Side-chain edits to an antibody Fv against a bacterial diguanylate cyclase

This site asks a binder to cover a largely helical surface where arginines and acidic residues lie beside small nonpolar side chains, and any charge buried there needs a partner to replace the water it loses. The target was a bacterial response regulator receiver modulated diguanylate cyclase, possibly just one domain of it. All structures and binding outcomes here were predicted, and none was measured.

Target sequence: MDTKKVVLVVDDVPEIIEVITTVLSRDNIESIVATSGHEGIDMAKKHKPNLILLDFKMPDMDGAETLQKLRQDPETKDIKVIFLTAFGDIKKLEMEMEPEHAAVIGNTPVLQKGGDIGVLRDTIRKYLEM

Starting Fv: VH: QVQLVESGGGVVRPGRSLRLSCAASGFSFSSSDMNWVRQAPGKGLEWVAYINSRGSSKYYRDSVKGRFTISRDDSKNTLYLQMNSLRTEDTAVYYCARDDLLSTSSGKFYFAMDVWGLGTTVTVSS VL: DIVMTQSPLSLSVTPGEPASISCRSSQSKLPAGKKLYVDWYLQKPGHSPQLLIYLISNRASGVPDRFSGSGSGTEYTLKISRVEAEDVGVYYCMQDDGGRSTFGQGTKLEIK

Computed backbone of the complex, before any changes:
């Protein structure tokens, strides 16, 4: 059969992880989970997922810093990333970014965590080329 | 208000084809996963086919794979089951069912068939 | 692959008394180590099936609290603490594996 696409979900909130992994299962997409930016980087290097869903606000290492580290490593720099943000955080992300992080983040797509599940499923499929 | 109405059932000979329809109303059809489930006379429920909201994932029970095709037309809010090469063992009432994402008090989420249609009867006999 | 086996297949209960229906899966986990999720459906005489319990123990909207579900591994149970006349029908357990569903054979509940 076709090789399943693999998505790494990086989020420290169990409820968000459950929603995303449940949805991915119905779309025949394999998921792996990391609960911190550091673990996310380790899992990305180990598993080379097709896509990373990356929470922006996490303790210790946030999503911007995590993405920057992923882009600096040749093993992970080309992995597609979508940010997950809480409702309303998109504008705050843009206003509070360091210039260095803004350049890395600027074209990265963003999804609202509590938003429309259909939009989430469509966006993931698009970036997995499914 | 949420409603699913099946149609297209009938009596046919073995080897013939039928197309079932399921008209949806009262909810966002394009956002929902859908199933077909059948029930032979005097028998239990048997899952037949599944389609996700985008139509990108389709699954079938083994006994119908290659003969039945599930599809959807979101512009018409309609689910379909094309049944080819029908056999006497396909005789059943066919239900469509909405597969909705439900939450739990523990923070888990799960798809379940929370809305069912009234069924349409298919009889395959010589 | 997964077979869901219900017992008993038929149950006759005096109104006001409890009832218990068992569902056994042939496997304790799905392929790739995924957890087994069990739902319960009720089909009343002359009606379409309706969702009763999802994800082992969660009552669907409008389902009375006299219905409860439990289980783990290969053993799952639906309990009705006090059976009422409106509870008659056929109860099905079901497992779901990413959109592929398997029903048990059903348990017919009747009132004595």

Binder residues carry H: for the heavy chain or L: for the light chain, and target residues have no prefix. Numbering is sequential along each chain.

The first variant carried H:p.Phe111Glu in CDR-H3, replacing a ring that rested against Thr22, Val23 and Arg26. The result was a steep decline in predicted binding from the starting design. The variant could not be placed reliably on the target, but a carboxylate was probably a poor substitute for a ring covering nonpolar surface.

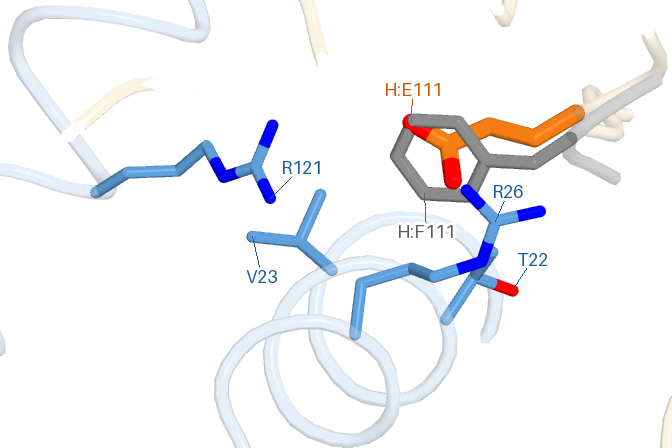
H:p.Phe111Glu laid onto the earlier pose, with the old side chain gray, the new one orange and target Thr22, Val23, Arg26 and Arg121 blue. These views use one predicted model apiece and draw its polar contacts as dashes; a bond that most other predictions lack is treated as absent in the text.

In CDR-H1, H:p.Asp33Glu lengthened an acid that formed salt bridges with both Arg26 and Arg121. It made modelled binding much weaker, and no dependable pose emerged. Since the charge was unchanged, pairing with both arginines likely depended on the exact reach of the side chain.

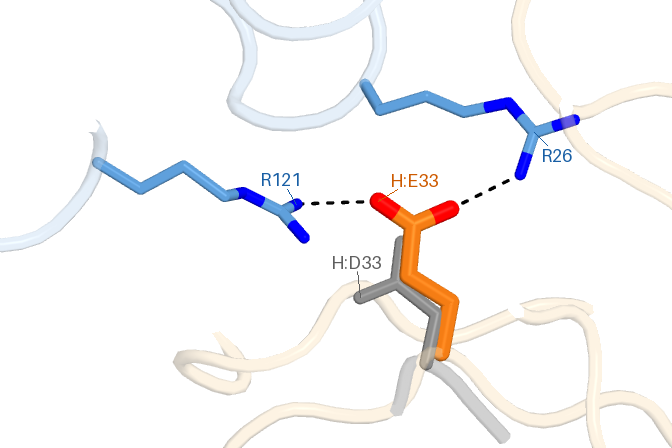
H:p.Asp33Glu beside target Arg26 and Arg121.

H:p.Asp33Arg reversed the charge facing those two arginines. The predicted complex was far looser than with the running best. Its geometry was uncertain, though replacing two salt bridges with repulsion among three positive groups would explain the loss.

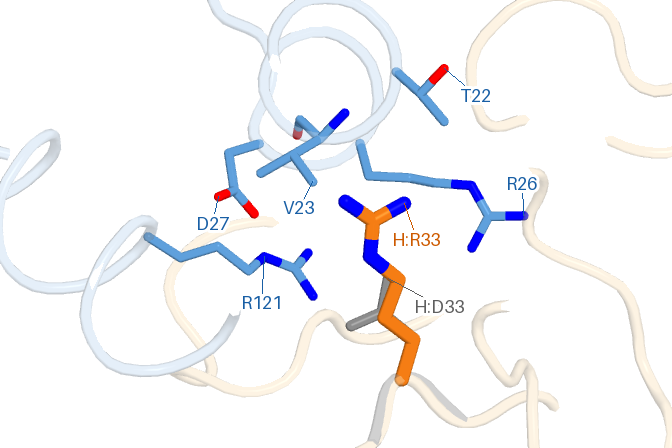
H:p.Asp33Arg laid onto the earlier pose, near target Arg26, Asp27 and Arg121.

H:p.Ser57Lys replaced a CDR-H2 serine that hydrogen bonded to the backbone of Asp27. Relative to the running best, it was predicted to disfavor complex formation. No trustworthy pose was available to show why, but lysine may have been too long to keep that close contact.

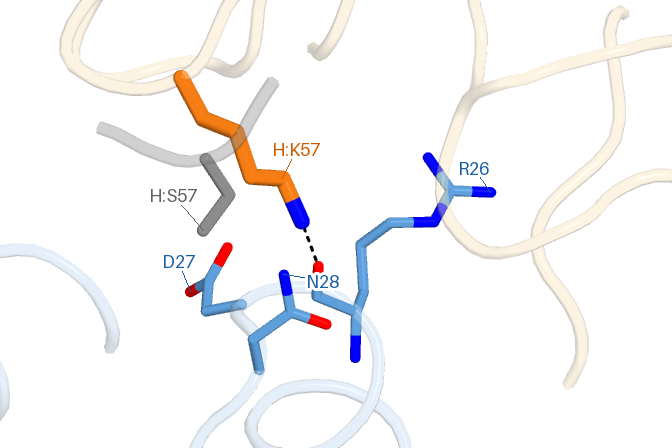
H:p.Ser57Lys beside target Arg26, Asp27 and Asn28.

In the same loop, H:p.Arg54Gly removed a side chain that formed a salt bridge with Asp122. In this binder, the edit improved predicted binding, and the variant became the running best. Glycine made no lasting target contact, but neighboring H:Ser53 gained a hydrogen bond from its backbone to Arg125. Glycine may have let the loop adjust, or removing a positive charge may have eased the approach of Arg125.

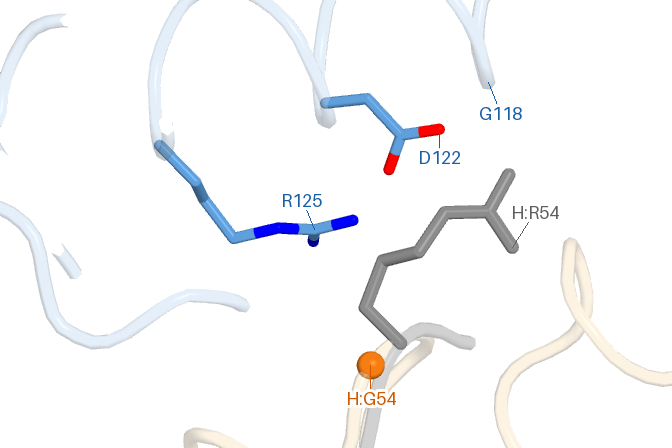
H:p.Arg54Gly beside target Gly118, Asp122 and Arg125.

On that background, H:p.Phe111Gln put a neutral amide where the ring met Thr22, Val23 and Arg26. The variant ranked far below the running best in predicted binding and had no reliable pose. Because glutamine and glutamate both fared badly, loss of the ring seemed a better explanation than charge alone.

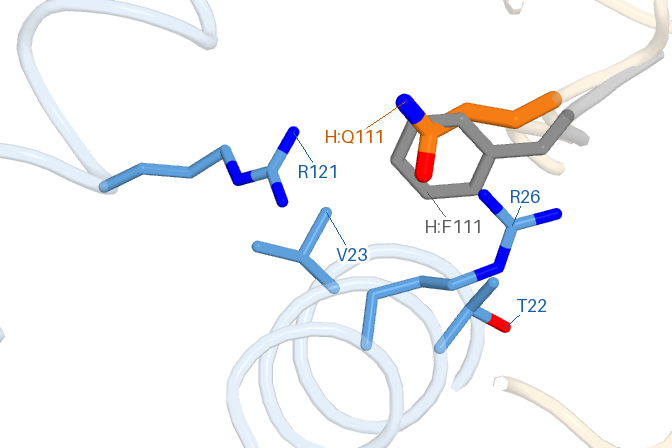
H:p.Phe111Gln laid onto the earlier pose, near target Thr22, Val23, Arg26 and Arg121.

L:p.Gly98Asn added a side chain in CDR-L3, where glycine only grazed Ser25 and Arg26. It brought an improvement in computed binding and was carried forward. Asparagine hydrogen bonded to both the backbone and the side chain of Ser25, probably making use of polar groups that glycine could not reach.

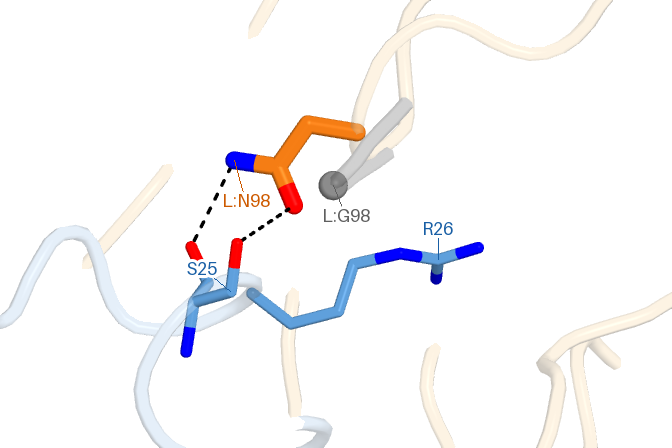
L:p.Gly98Asn beside target Ser25 and Arg26.

H:p.Phe109Leu shrank a CDR-H3 side chain that lay across Glu15, Glu18 and Val19. It made predicted binding weaker. Leucine touched only Val19, suggesting that the breadth of the ring mattered along this helix. Elsewhere, H:Ser57 regained its bond to the Asp27 backbone, while H:Ser31 lost a hydrogen bond to Asp116 and H:Ser53 lost its packing against Arg121.

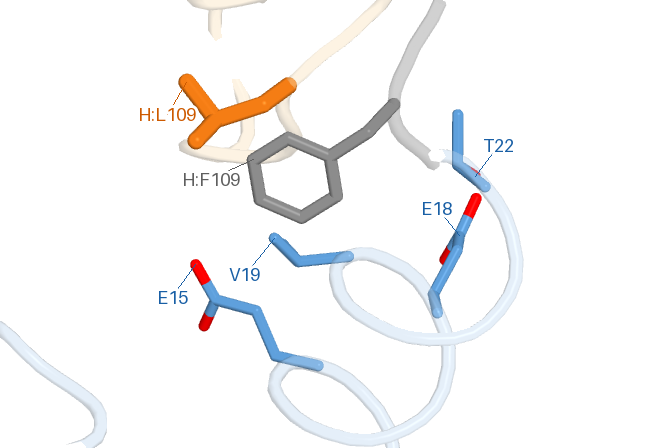
H:p.Phe109Leu beside target Glu15, Glu18, Val19 and Thr22.

H:p.Tyr50Glu exchanged a CDR-H2 ring lying against Arg26 for an acid. The resulting complex was expected to be much looser than with the running best. Glutamate did form a salt bridge with Arg26, and H:Leu101 and H:Phe109 picked up contacts with Ile117 and Thr22, respectively. However, H:Asn52 lost its bond to Asp27, H:Phe111 left Val23, and L:Asn98 lost its bond to the Ser25 backbone. Arg26 already had acidic partners, so another probably offered too little to offset the missing ring and the disturbed contacts.

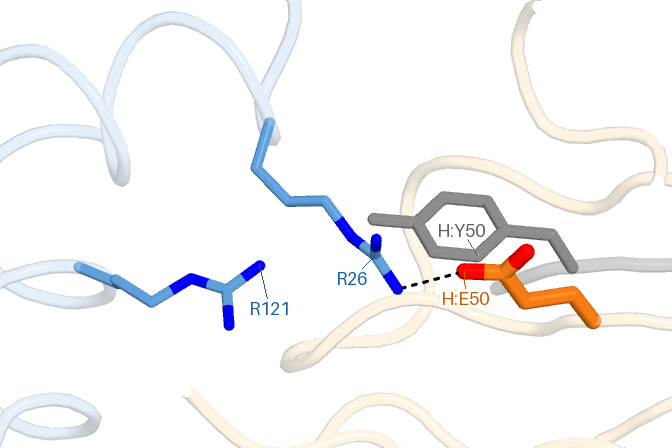
H:p.Tyr50Glu beside target Arg26 and Arg121.

H:p.Phe111Tyr added a hydroxyl to the ring touching Thr22, Val23 and Arg26. Introduced into this binder, it impaired modelled binding. Tyrosine kept all three contacts and added a hydrogen bond to Arg121, so the contacts did not explain the decline. The cost of burying the hydroxyl was one possibility.

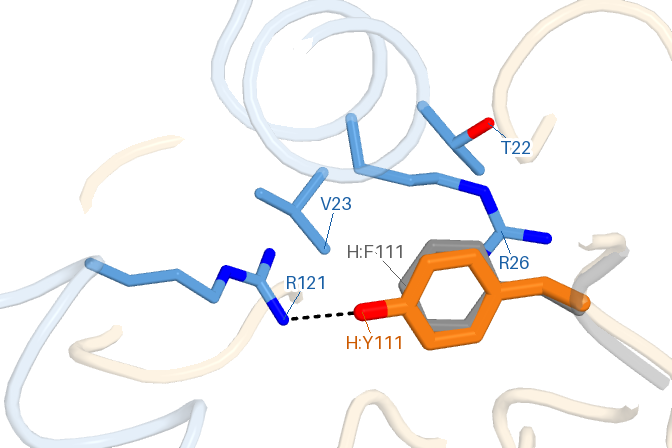
H:p.Phe111Tyr beside target Thr22, Val23, Arg26 and Arg121.

H:p.Ser103Lys changed a CDR-H3 serine that had no consistent contact with the target. With it, the binder was predicted to rank above the running best, and the edit was kept. Lysine formed a salt bridge with Glu15, and H:Phe109 extended its packing to Thr22. The long, positive side chain likely helped by reaching an acid without giving up an existing contact.

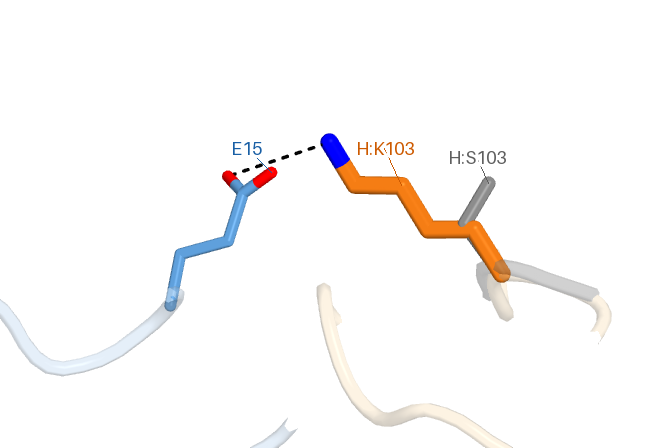
H:p.Ser103Lys beside target Glu15.

In CDR-H1, H:p.Ser31Leu replaced a serine that hydrogen bonded to Asp116 and the backbone of Gly118. A decline in predicted binding followed. Leucine leaned on Gly118 but made neither bond. H:Ser53 gained a hydrogen bond to Arg125 and lost its packing against Arg121, while L:Asn98 settled against Ser25. The new contacts apparently did not repay the two lost hydrogen bonds.

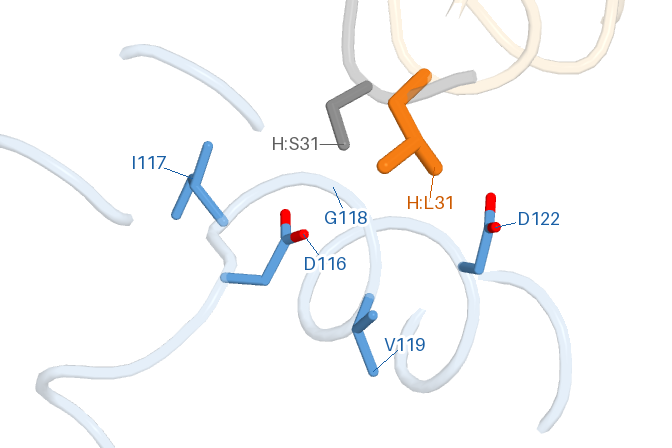
H:p.Ser31Leu beside target Asp116, Ile117 and Gly118.

H:p.Asp33Trp put a bulky, neutral ring in place of the acid bridging Arg26 and Arg121. It made computed binding far weaker and left no credible pose. Together with the glutamate and arginine variants, this suggested that the position needed both a negative charge and a short side chain.

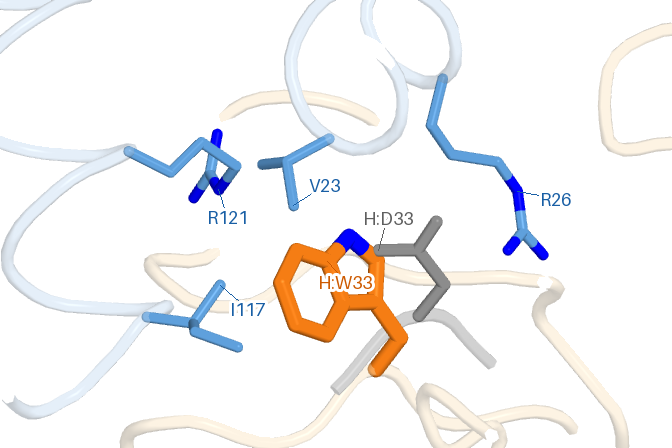
H:p.Asp33Trp beside target Val23, Arg26, Ile117 and Arg121.

H:p.Phe111Tyr was tried again, now with H:Lys103 present and the original ring still against Thr22, Val23 and Arg26. Relative to the running best, it seemed to disfavor complex formation in the prediction. Tyrosine again kept the packing and bonded to Arg121, so the penalty held on both backgrounds without an evident cause in the contacts.

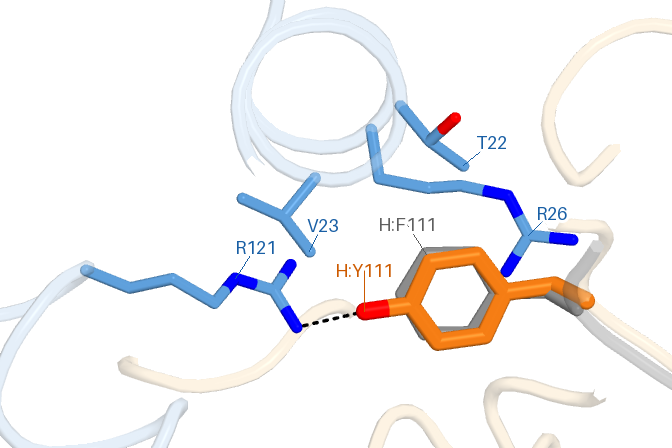
H:p.Phe111Tyr with target Thr22, Val23, Arg26 and Arg121.

H:p.Ser53Val altered the CDR-H2 serine that sat against Arg121 and bonded through its backbone to Arg125. In this binder, it severely impaired predicted binding. Valine touched Gly118 and Arg121, but the Arg125 bond disappeared and L:Asn98 lost its packing against Arg26. The branched side chain may have pushed the loop out of position.

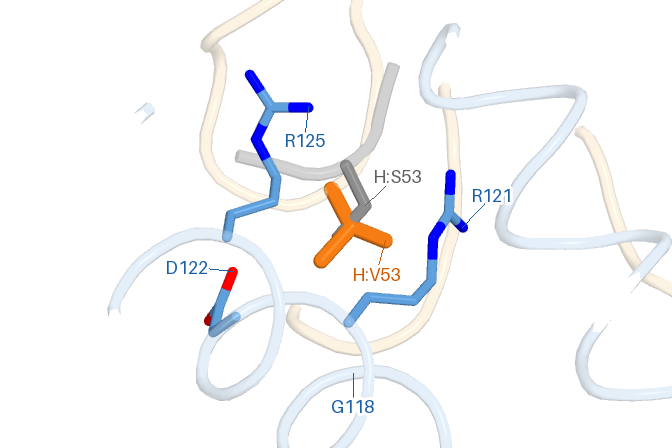
H:p.Ser53Val beside target Gly118, Arg121, Asp122 and Arg125.

The best design overall combined H:p.Arg54Gly, L:p.Gly98Asn and H:p.Ser103Lys. Its predicted binding was far better than that of the starting design, and its interface was modelled with moderate confidence.

Final Fv: VH: QVQLVESGGGVVRPGRSLRLSCAASGFSFSSSDMNWVRQAPGKGLEWVAYINSGGSSKYYRDSVKGRFTISRDDSKNTLYLQMNSLRTEDTAVYYCARDDLLKTSSGKFYFAMDVWGLGTTVTVSS VL: DIVMTQSPLSLSVTPGEPASISCRSSQSKLPAGKKLYVDWYLQKPGHSPQLLIYLISNRASGVPDRFSGSGSGTEYTLKISRVEAEDVGVYYCMQDDNGRSTFGQGTKLEIK

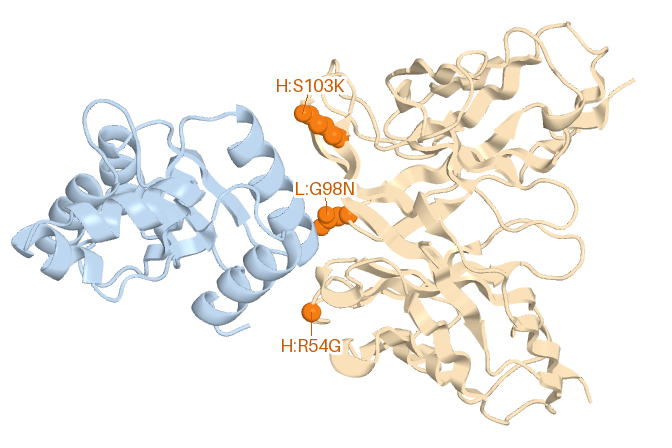
The whole final complex, with the target pale blue, the binder pale orange and side chains that differ from the start as orange spheres.

The predictions favored an interface centered on Arg26. H:Asp33 bridged it and Arg121, while H:Tyr50 and H:Phe111 supplied aromatic packing, the latter also covering Thr22 and Val23. H:Asp99 and L:Asp96 paired with Arg26 as well, and H:Asn52 bonded to Asp27, though these three were never varied. Around that center, the preferred residues were a broad ring at H:109, small polar serines at H:31 and H:53, glycine over arginine at H:54, an amide at L:98 for Ser25, and lysine at H:103 for Glu15.

The predictions argued most strongly against a longer or differently charged residue at H:33, an acid at H:50, an acid or amide at H:111, and valine at H:53. They also disfavored tyrosine at H:111, leucine at H:31 or H:109, and lysine at H:57. New polar side-chain contacts were favored where the old residue had little or no contact with the target, and disfavored where they meant altering a ring already packed against Arg26.